Designing a helical minibinder against a Metallibacterium polyhydroxyalkanoic acid system protein

The problem at this site is how to cover a patch of leucine, phenylalanine and methionine side chains while accommodating the arginines and loop backbone beside it. The target is a polyhydroxyalkanoic acid system family protein from Metallibacterium sp.

Target sequence: MPTIDISRVHSLPAPQARATIDQVAAALRTRFALQTAWQGDVLHFRRGGVEGGITLEVGQVHIHAELGLLLGFMQPTIEAEIRRQLDQHFGAAI

Starting binder: SKFEREFEQLVKNLEDDLDFMQFIVEQEFKEAGLPNSEAEKAAMARLEELFFEKLEKESKKLIERHEKGEFKQ

Backbone model:
């Protein structure tokens, strides 16, 4: 099963990091037609073909996603959009 | 049967994948200013070809498992 694992360091206090994750999630919901819900420190997302979560951690955010078998062809496209949203909201990785 | 349930699940999973890919492609063409273009239609047709190729490949694996008795009740 194709998987995505992307981490981004940040220096935001936890409340601001959580709000920023909400902004990333809103953009991804629109782009990928996802359903999302918080459960503890993880914002879960799901639709047919993909499921995963955005985890709020101290000093970083981690996105894990599992893609359906056919979506391996589009994994680079999906990862690029996730990285674009992280860069826009958490700042570009070096 | 278990085989029939697993085949139905395989089809459903691949249909969900195709639907998501088609949604992504539609958005990409819309953003490029080319909604409903011949290029978009060609891309959609290519996605359907990939779907059927993958379904055939995965179906053969499932049939092989059935022939080995993995679905006996």

The 73-residue binder meets the site with two helices. Helix 1 supplies the nonpolar F20, M21, F23 and I24 and the acidic D16, D17, D19 and E31, while helix 2 adds L50, F51, K54 and E58. All structures and binding effects here are computed, with none measured. Each step is made on, and compared with, the baseline, meaning the best design so far.

Step 1. With D16->L + D17->S, the modelled interaction gets much weaker. In the baseline, binder D16 rests against target G48, and binder D17 hydrogen bonds to the backbone of target L69 and L70. The variant has no reliable predicted placement. Serine may be too short to take over those bonds, though the leucine could also be responsible.

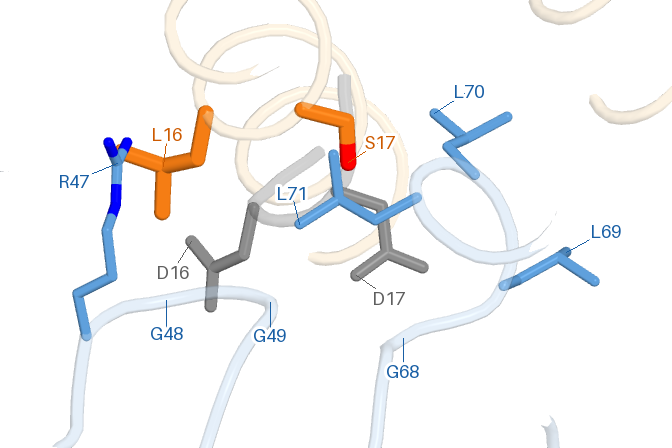
D17->S and D16->L near target G48 and G68 to L71, with old side chains gray, new ones orange and target residues blue. Throughout, dashed lines are the polar contacts of just the one model drawn; only those that persist from model to model count as bonds in the text.

Step 2. F23->I + E31->W weakens the modelled interaction sharply. Binder F23 starts out against target F32 and A33, and binder E31 forms a salt bridge with target R31. Tryptophan cannot keep that charge pair, and isoleucine offers a different shape from a flat ring. Either could matter, but the new contacts are too uncertain to read.

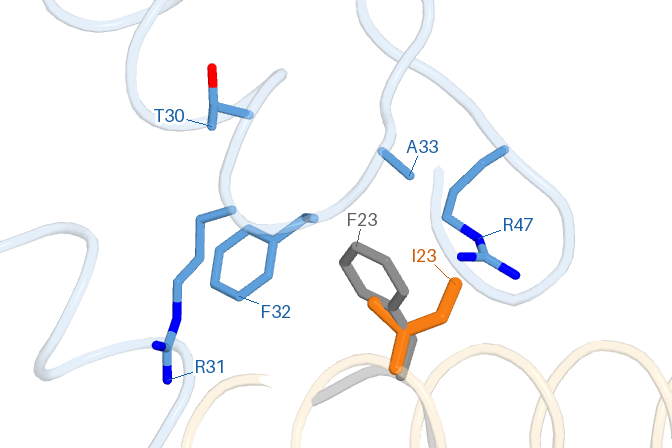
F23->I beside target R31, F32 and A33.

Step 3. F20->Y + I24->E + K54->Y gives a far weaker modelled interaction. Binder F20 ordinarily lies among target F32, R47, V50 and L71, with binder I24 against F32, M74 and I78, and binder K54 against L69 and L70. No dependable complex emerges. Burying a carboxylate at position 24 is a plausible cost, although it cannot be separated from the two tyrosines.

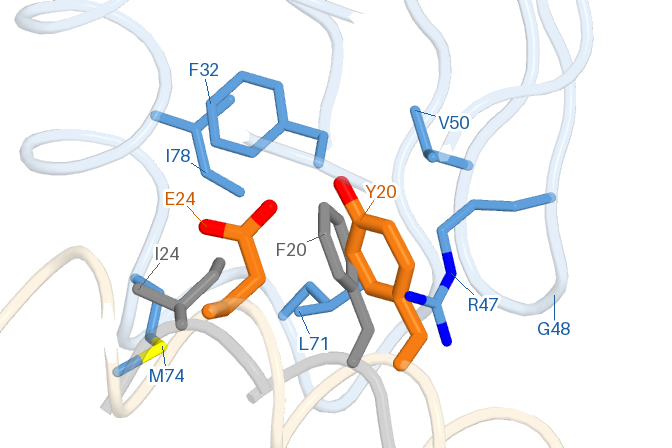
F20->Y and I24->E laid onto the baseline pose, among target F32, V50, L71, M74 and I78.

Step 4. After L14->H + Q27->L, the modelled interaction is much weaker. Both positions are peripheral on helix 1: L14 grazes target L70, and Q27 just reaches target T30 and R31. The variant cannot be placed with confidence, and such light starting contacts do not explain so large a loss.

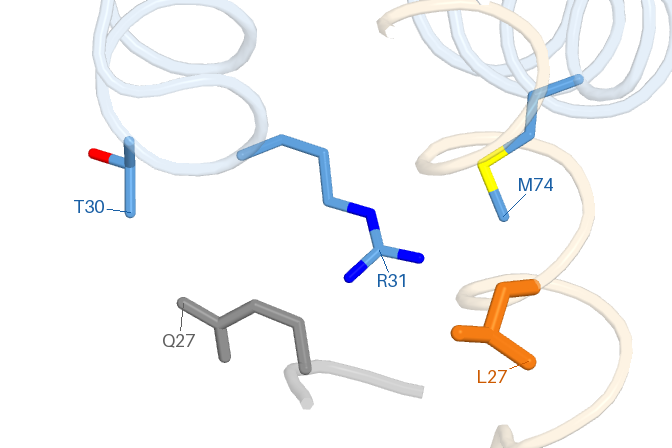
Q27->L overlaid on the baseline pose, with target T30, R31 and M74.

Step 5. L14->M + D16->P makes the modelled interaction far weaker. The contacts hardly change, since binder M14 still brushes target L70 and binder P16 still sits on target G48. The cause may lie in the binder's own backbone: proline lacks the amide hydrogen that a helix uses for its internal bonds, so it could strain helix 1.

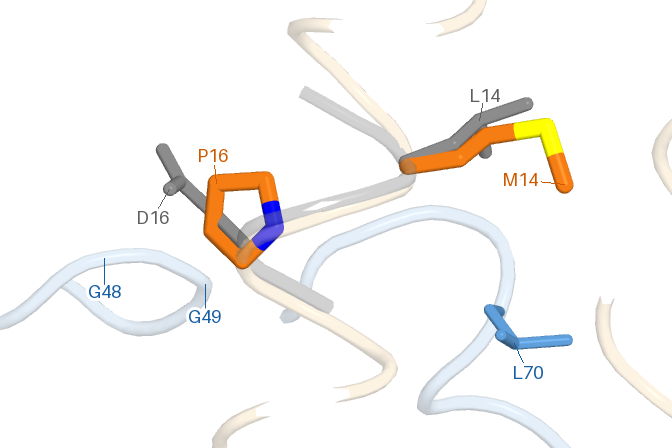
D16->P and L14->M with target G48, G49 and L70.

Step 6. For F20->Q + F23->E, the result is a much weaker modelled interaction. Both original rings touch target F32, and binder F20 also reaches target V50 and L71. Replacing them with polar groups probably leaves that hydrophobic surface poorly covered. Target arginines are nearby, but there is no trustworthy pose to show the glutamate pairing with one.

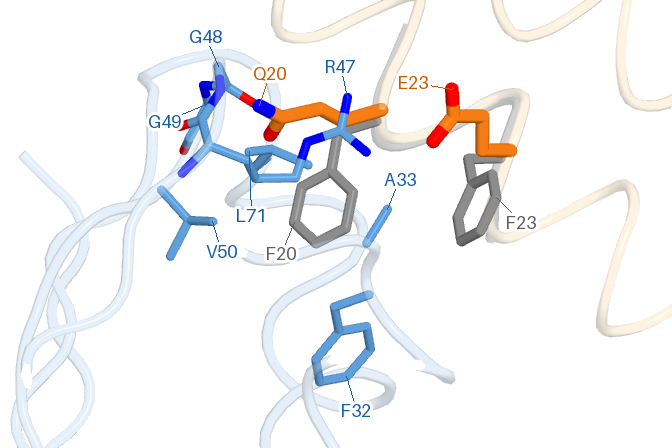
F20->Q and F23->E laid onto the baseline pose, near target F32, A33, R47 and V50.

Step 7. With M21->S + F51->M, the modelled interaction weakens greatly. Binder M21 spans target L70, L71 and M74, while F51 meets the same L70 from helix 2. Serine removes most of one nonpolar side chain and methionine replaces the other with something more flexible. I suspect target L70 loses its cover, though the variant's position is uncertain.

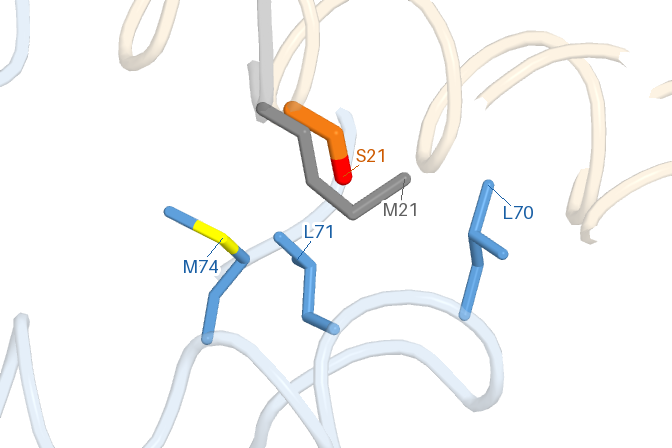
M21->S facing target L70, L71 and M74.

Step 8. F20->Y + I24->Q + E58->L leaves the modelled interaction far weaker. The edits alter both binder contacts at positions 20 and 24 with target F32, plus the helix 2 contact with target L69, and no clear docking results. Glutamine is neutral, so buried charge at 24 cannot be the explanation here. Polarity there, or the tyrosine shared with step 3, would fit both results.

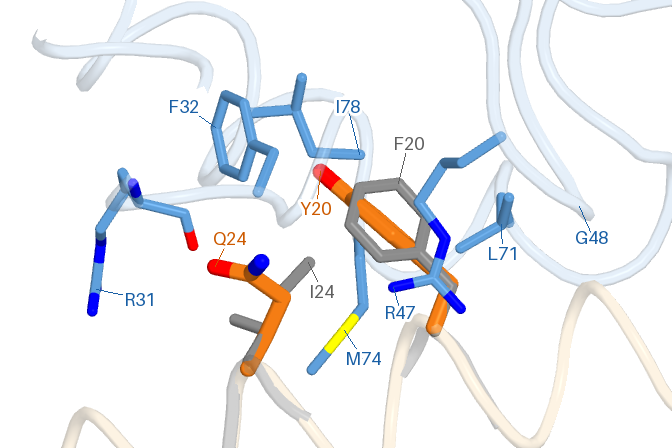
F20->Y and I24->Q superimposed on the baseline pose, with target F32, L71, M74 and I78.

Step 9. With Q27->N + K54->L, the modelled interaction gets much stronger. Binder L54 lies against target L69 and L70 just as the lysine does, but offers a branched hydrocarbon with no charge to keep solvated. Binder N27 gives up the faint contact with target T30 and R31. Leucine against leucines is the more obvious explanation, though neither edit is tested alone. Both carry forward into the new baseline.

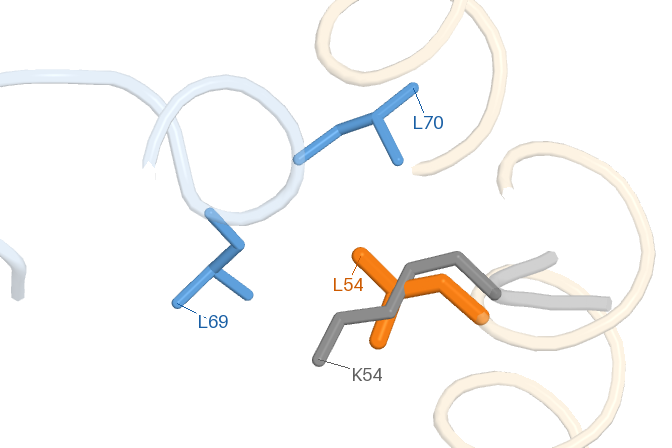
K54->L against target L69 and L70.

Step 10. L14->S + I24->T + E31->Q makes the modelled interaction weaker than the new baseline. Binder T24 keeps target M74 but loses F32 and I78, and Q31 drops the salt bridge to target R31. Other contacts shift: binder S14 meets target L70, binder F20 gains M74 and I78, binder M21 trades M74 for F73, and binder L54 leaves L69. The rearrangement apparently does not repay the losses.

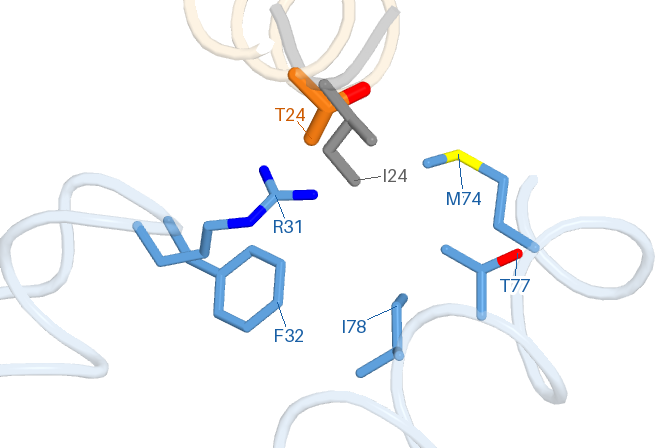
I24->T among target F32, M74 and I78.

Step 11. F20->L + F23->L + K30->R strengthens the modelled interaction. Binder L20 keeps target F32, R47 and L71 but loses V50, L23 only skims target R31 and A33, and position 30 has no lasting contact before or after. Meanwhile, binder D16 gains a backbone hydrogen bond with target R47, and D17 gains one to the backbone of target L71. Smaller side chains may let helix 1 seat better. All three edits join the baseline.

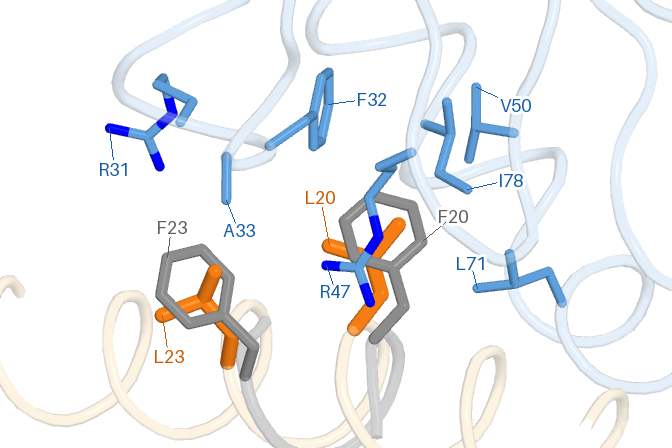
F20->L and F23->L near target F32, A33, R47 and L71.

Step 12. After L20->A + M21->V + E31->D, the modelled interaction is far weaker. Binder A20 no longer reaches target F32, and V21 misses target M74, although D31 keeps the salt bridge. The bond from binder D16 to target R47 disappears, as does the contact of binder F51 with target L70. New contacts from binder L18, L23 and N27 to target L70, F32 and R31, respectively, seem unable to compensate for an underfilled center.

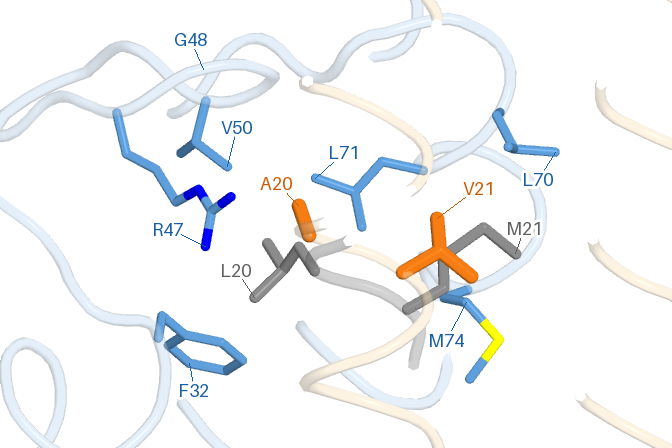
M21->V and L20->A with target F32, L70, L71 and M74.

Step 13. D17->S + L20->F + E58->I produces a much weaker modelled interaction. In the baseline, binder D17 bonds to the backbone of target L69, L70 and L71, at the start of a helix, where free amide groups typically welcome a carboxylate. As in step 1, a variant with serine here has no credible pose. That points toward D17, but the restored ring and the edit beside target L69 may contribute.

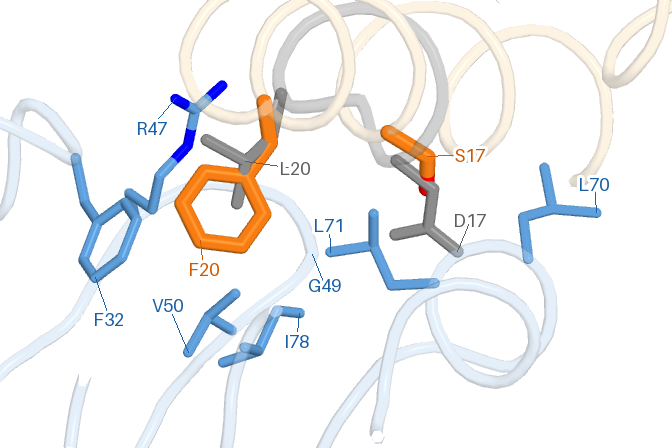
L20->F and D17->S near target F32, R47, L70 and L71.

Step 14. With L20->Y + M21->I + F51->Y, the modelled interaction becomes much weaker. The original residues together cover target F32, L70, L71 and M74. The tyrosines bring hydroxyls to a largely nonpolar surface, and isoleucine branches close to the backbone and lacks methionine's reach. Crowding or unsatisfied polar groups are possible, but the variant's geometry is too doubtful to tell.

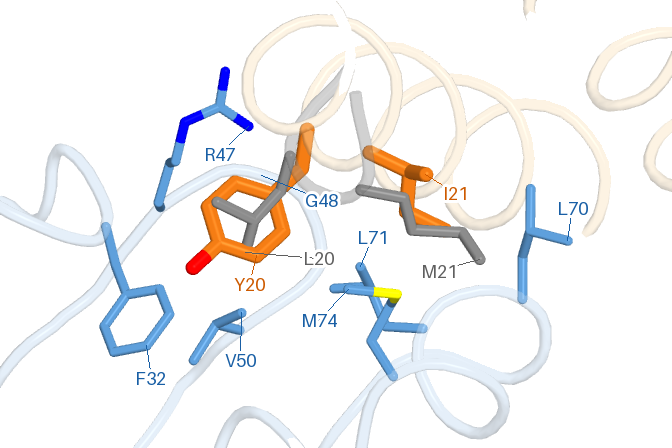
L20->Y and M21->I beside target F32, L70, L71 and M74.

Step 15. M21->E + E58->D greatly weakens the modelled interaction. Glutamate puts a charge where binder M21 meets target L70, L71 and M74, and aspartate shortens the side chain lying against target L69. The complex is not confidently predicted. Stripping water from an acid at position 21 would be costly, and lost reach at 58 may add to that.

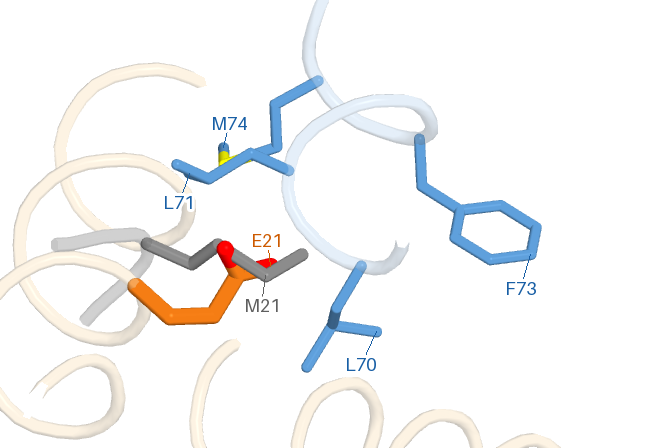
M21->E laid onto the baseline pose, with target L70, L71, F73 and M74.

Step 16. For I24->F + E58->Q, the modelled interaction comes out far weaker. Binder F24 still touches target F32 and M74, but meets T77 in place of I78, while binder Q58 stays on target L69. The ring may fit poorly in the space that isoleucine occupies, which would mean that shape matters as well as hydrophobicity. Losing the charge at 58 is another candidate.

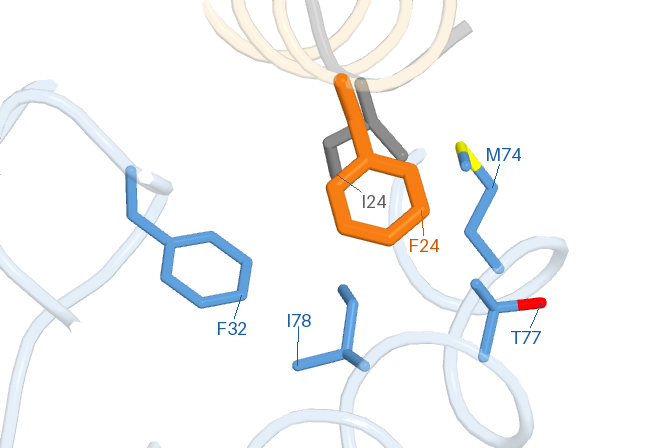
I24->F among target F32, M74, T77 and I78.

Step 17. D16->N + L20->F + L23->A makes the modelled interaction much weaker. Binder F20 regains target V50, N16 remains on target G48, and A23 has no steady partner. Both hydrogen bonds acquired in step 11, to target R47 and L71, are gone. This fits the idea that leucine at 20 lets those bonds form, although the other edits prevent a firm assignment.

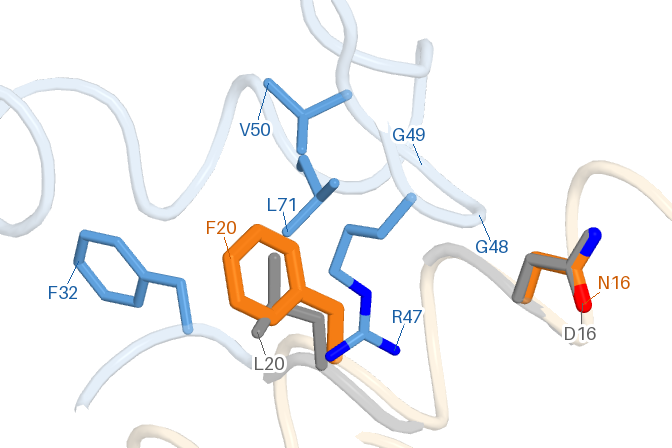
L20->F and D16->N with target R47, G48, V50 and L71.

Step 18. With D19->A + E28->R + E58->D, the modelled interaction gets far weaker. Binder D19, salt-bridged to target R47 in the starting design, only grazes it in this baseline. Binder E28 just reaches target T77, and E58 lies on target L69. No reliable pose results, and these contacts explain little. The less negative overall charge or the shorter residue at 58, shared with step 15, might be involved.

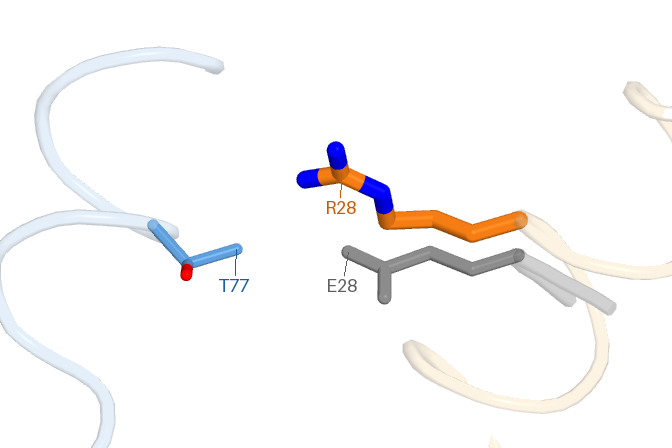
E28->R beside target T77.

The best design overall is the baseline from step 11, whose modelled interaction is much stronger than the starting design's and whose interface is confidently predicted. It carries F20->L + F23->L + Q27->N + K30->R + K54->L.

Final binder: SKFEREFEQLVKNLEDDLDLMQLIVENEFREAGLPNSEAEKAAMARLEELFFELLEKESKKLIERHEKGEFKQ

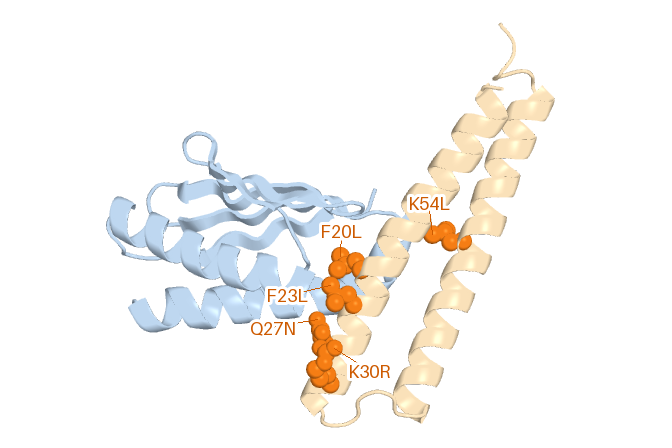
The whole final complex, with the target pale blue, the binder pale orange and side chains that differ from the start shown as orange spheres.

For this target, the predictions favor a nonpolar center built from medium-sized side chains. On helix 1, that means L20 against target F32 and L71, M21 reaching target L70, L71 and M74, and I24 against target F32, M74 and I78. On helix 2, they favor hydrophobic cover for target L69 and L70, supplied by F51 and L54. Binder L50 covers target F73, but is never varied.

Around that center, the favored design keeps its acids: D17 at the backbone of target L69 to L71, D16 by target R47 and G48, E31 paired with target R31, and E58 alongside target L69. The predictions argue against polar or very small residues at binder positions 20, 21 and 24, aromatic rings at 20 and 24, proline within helix 1, and serine in place of D17. Every step combines edits, so these preferences are inferred from patterns across the variants.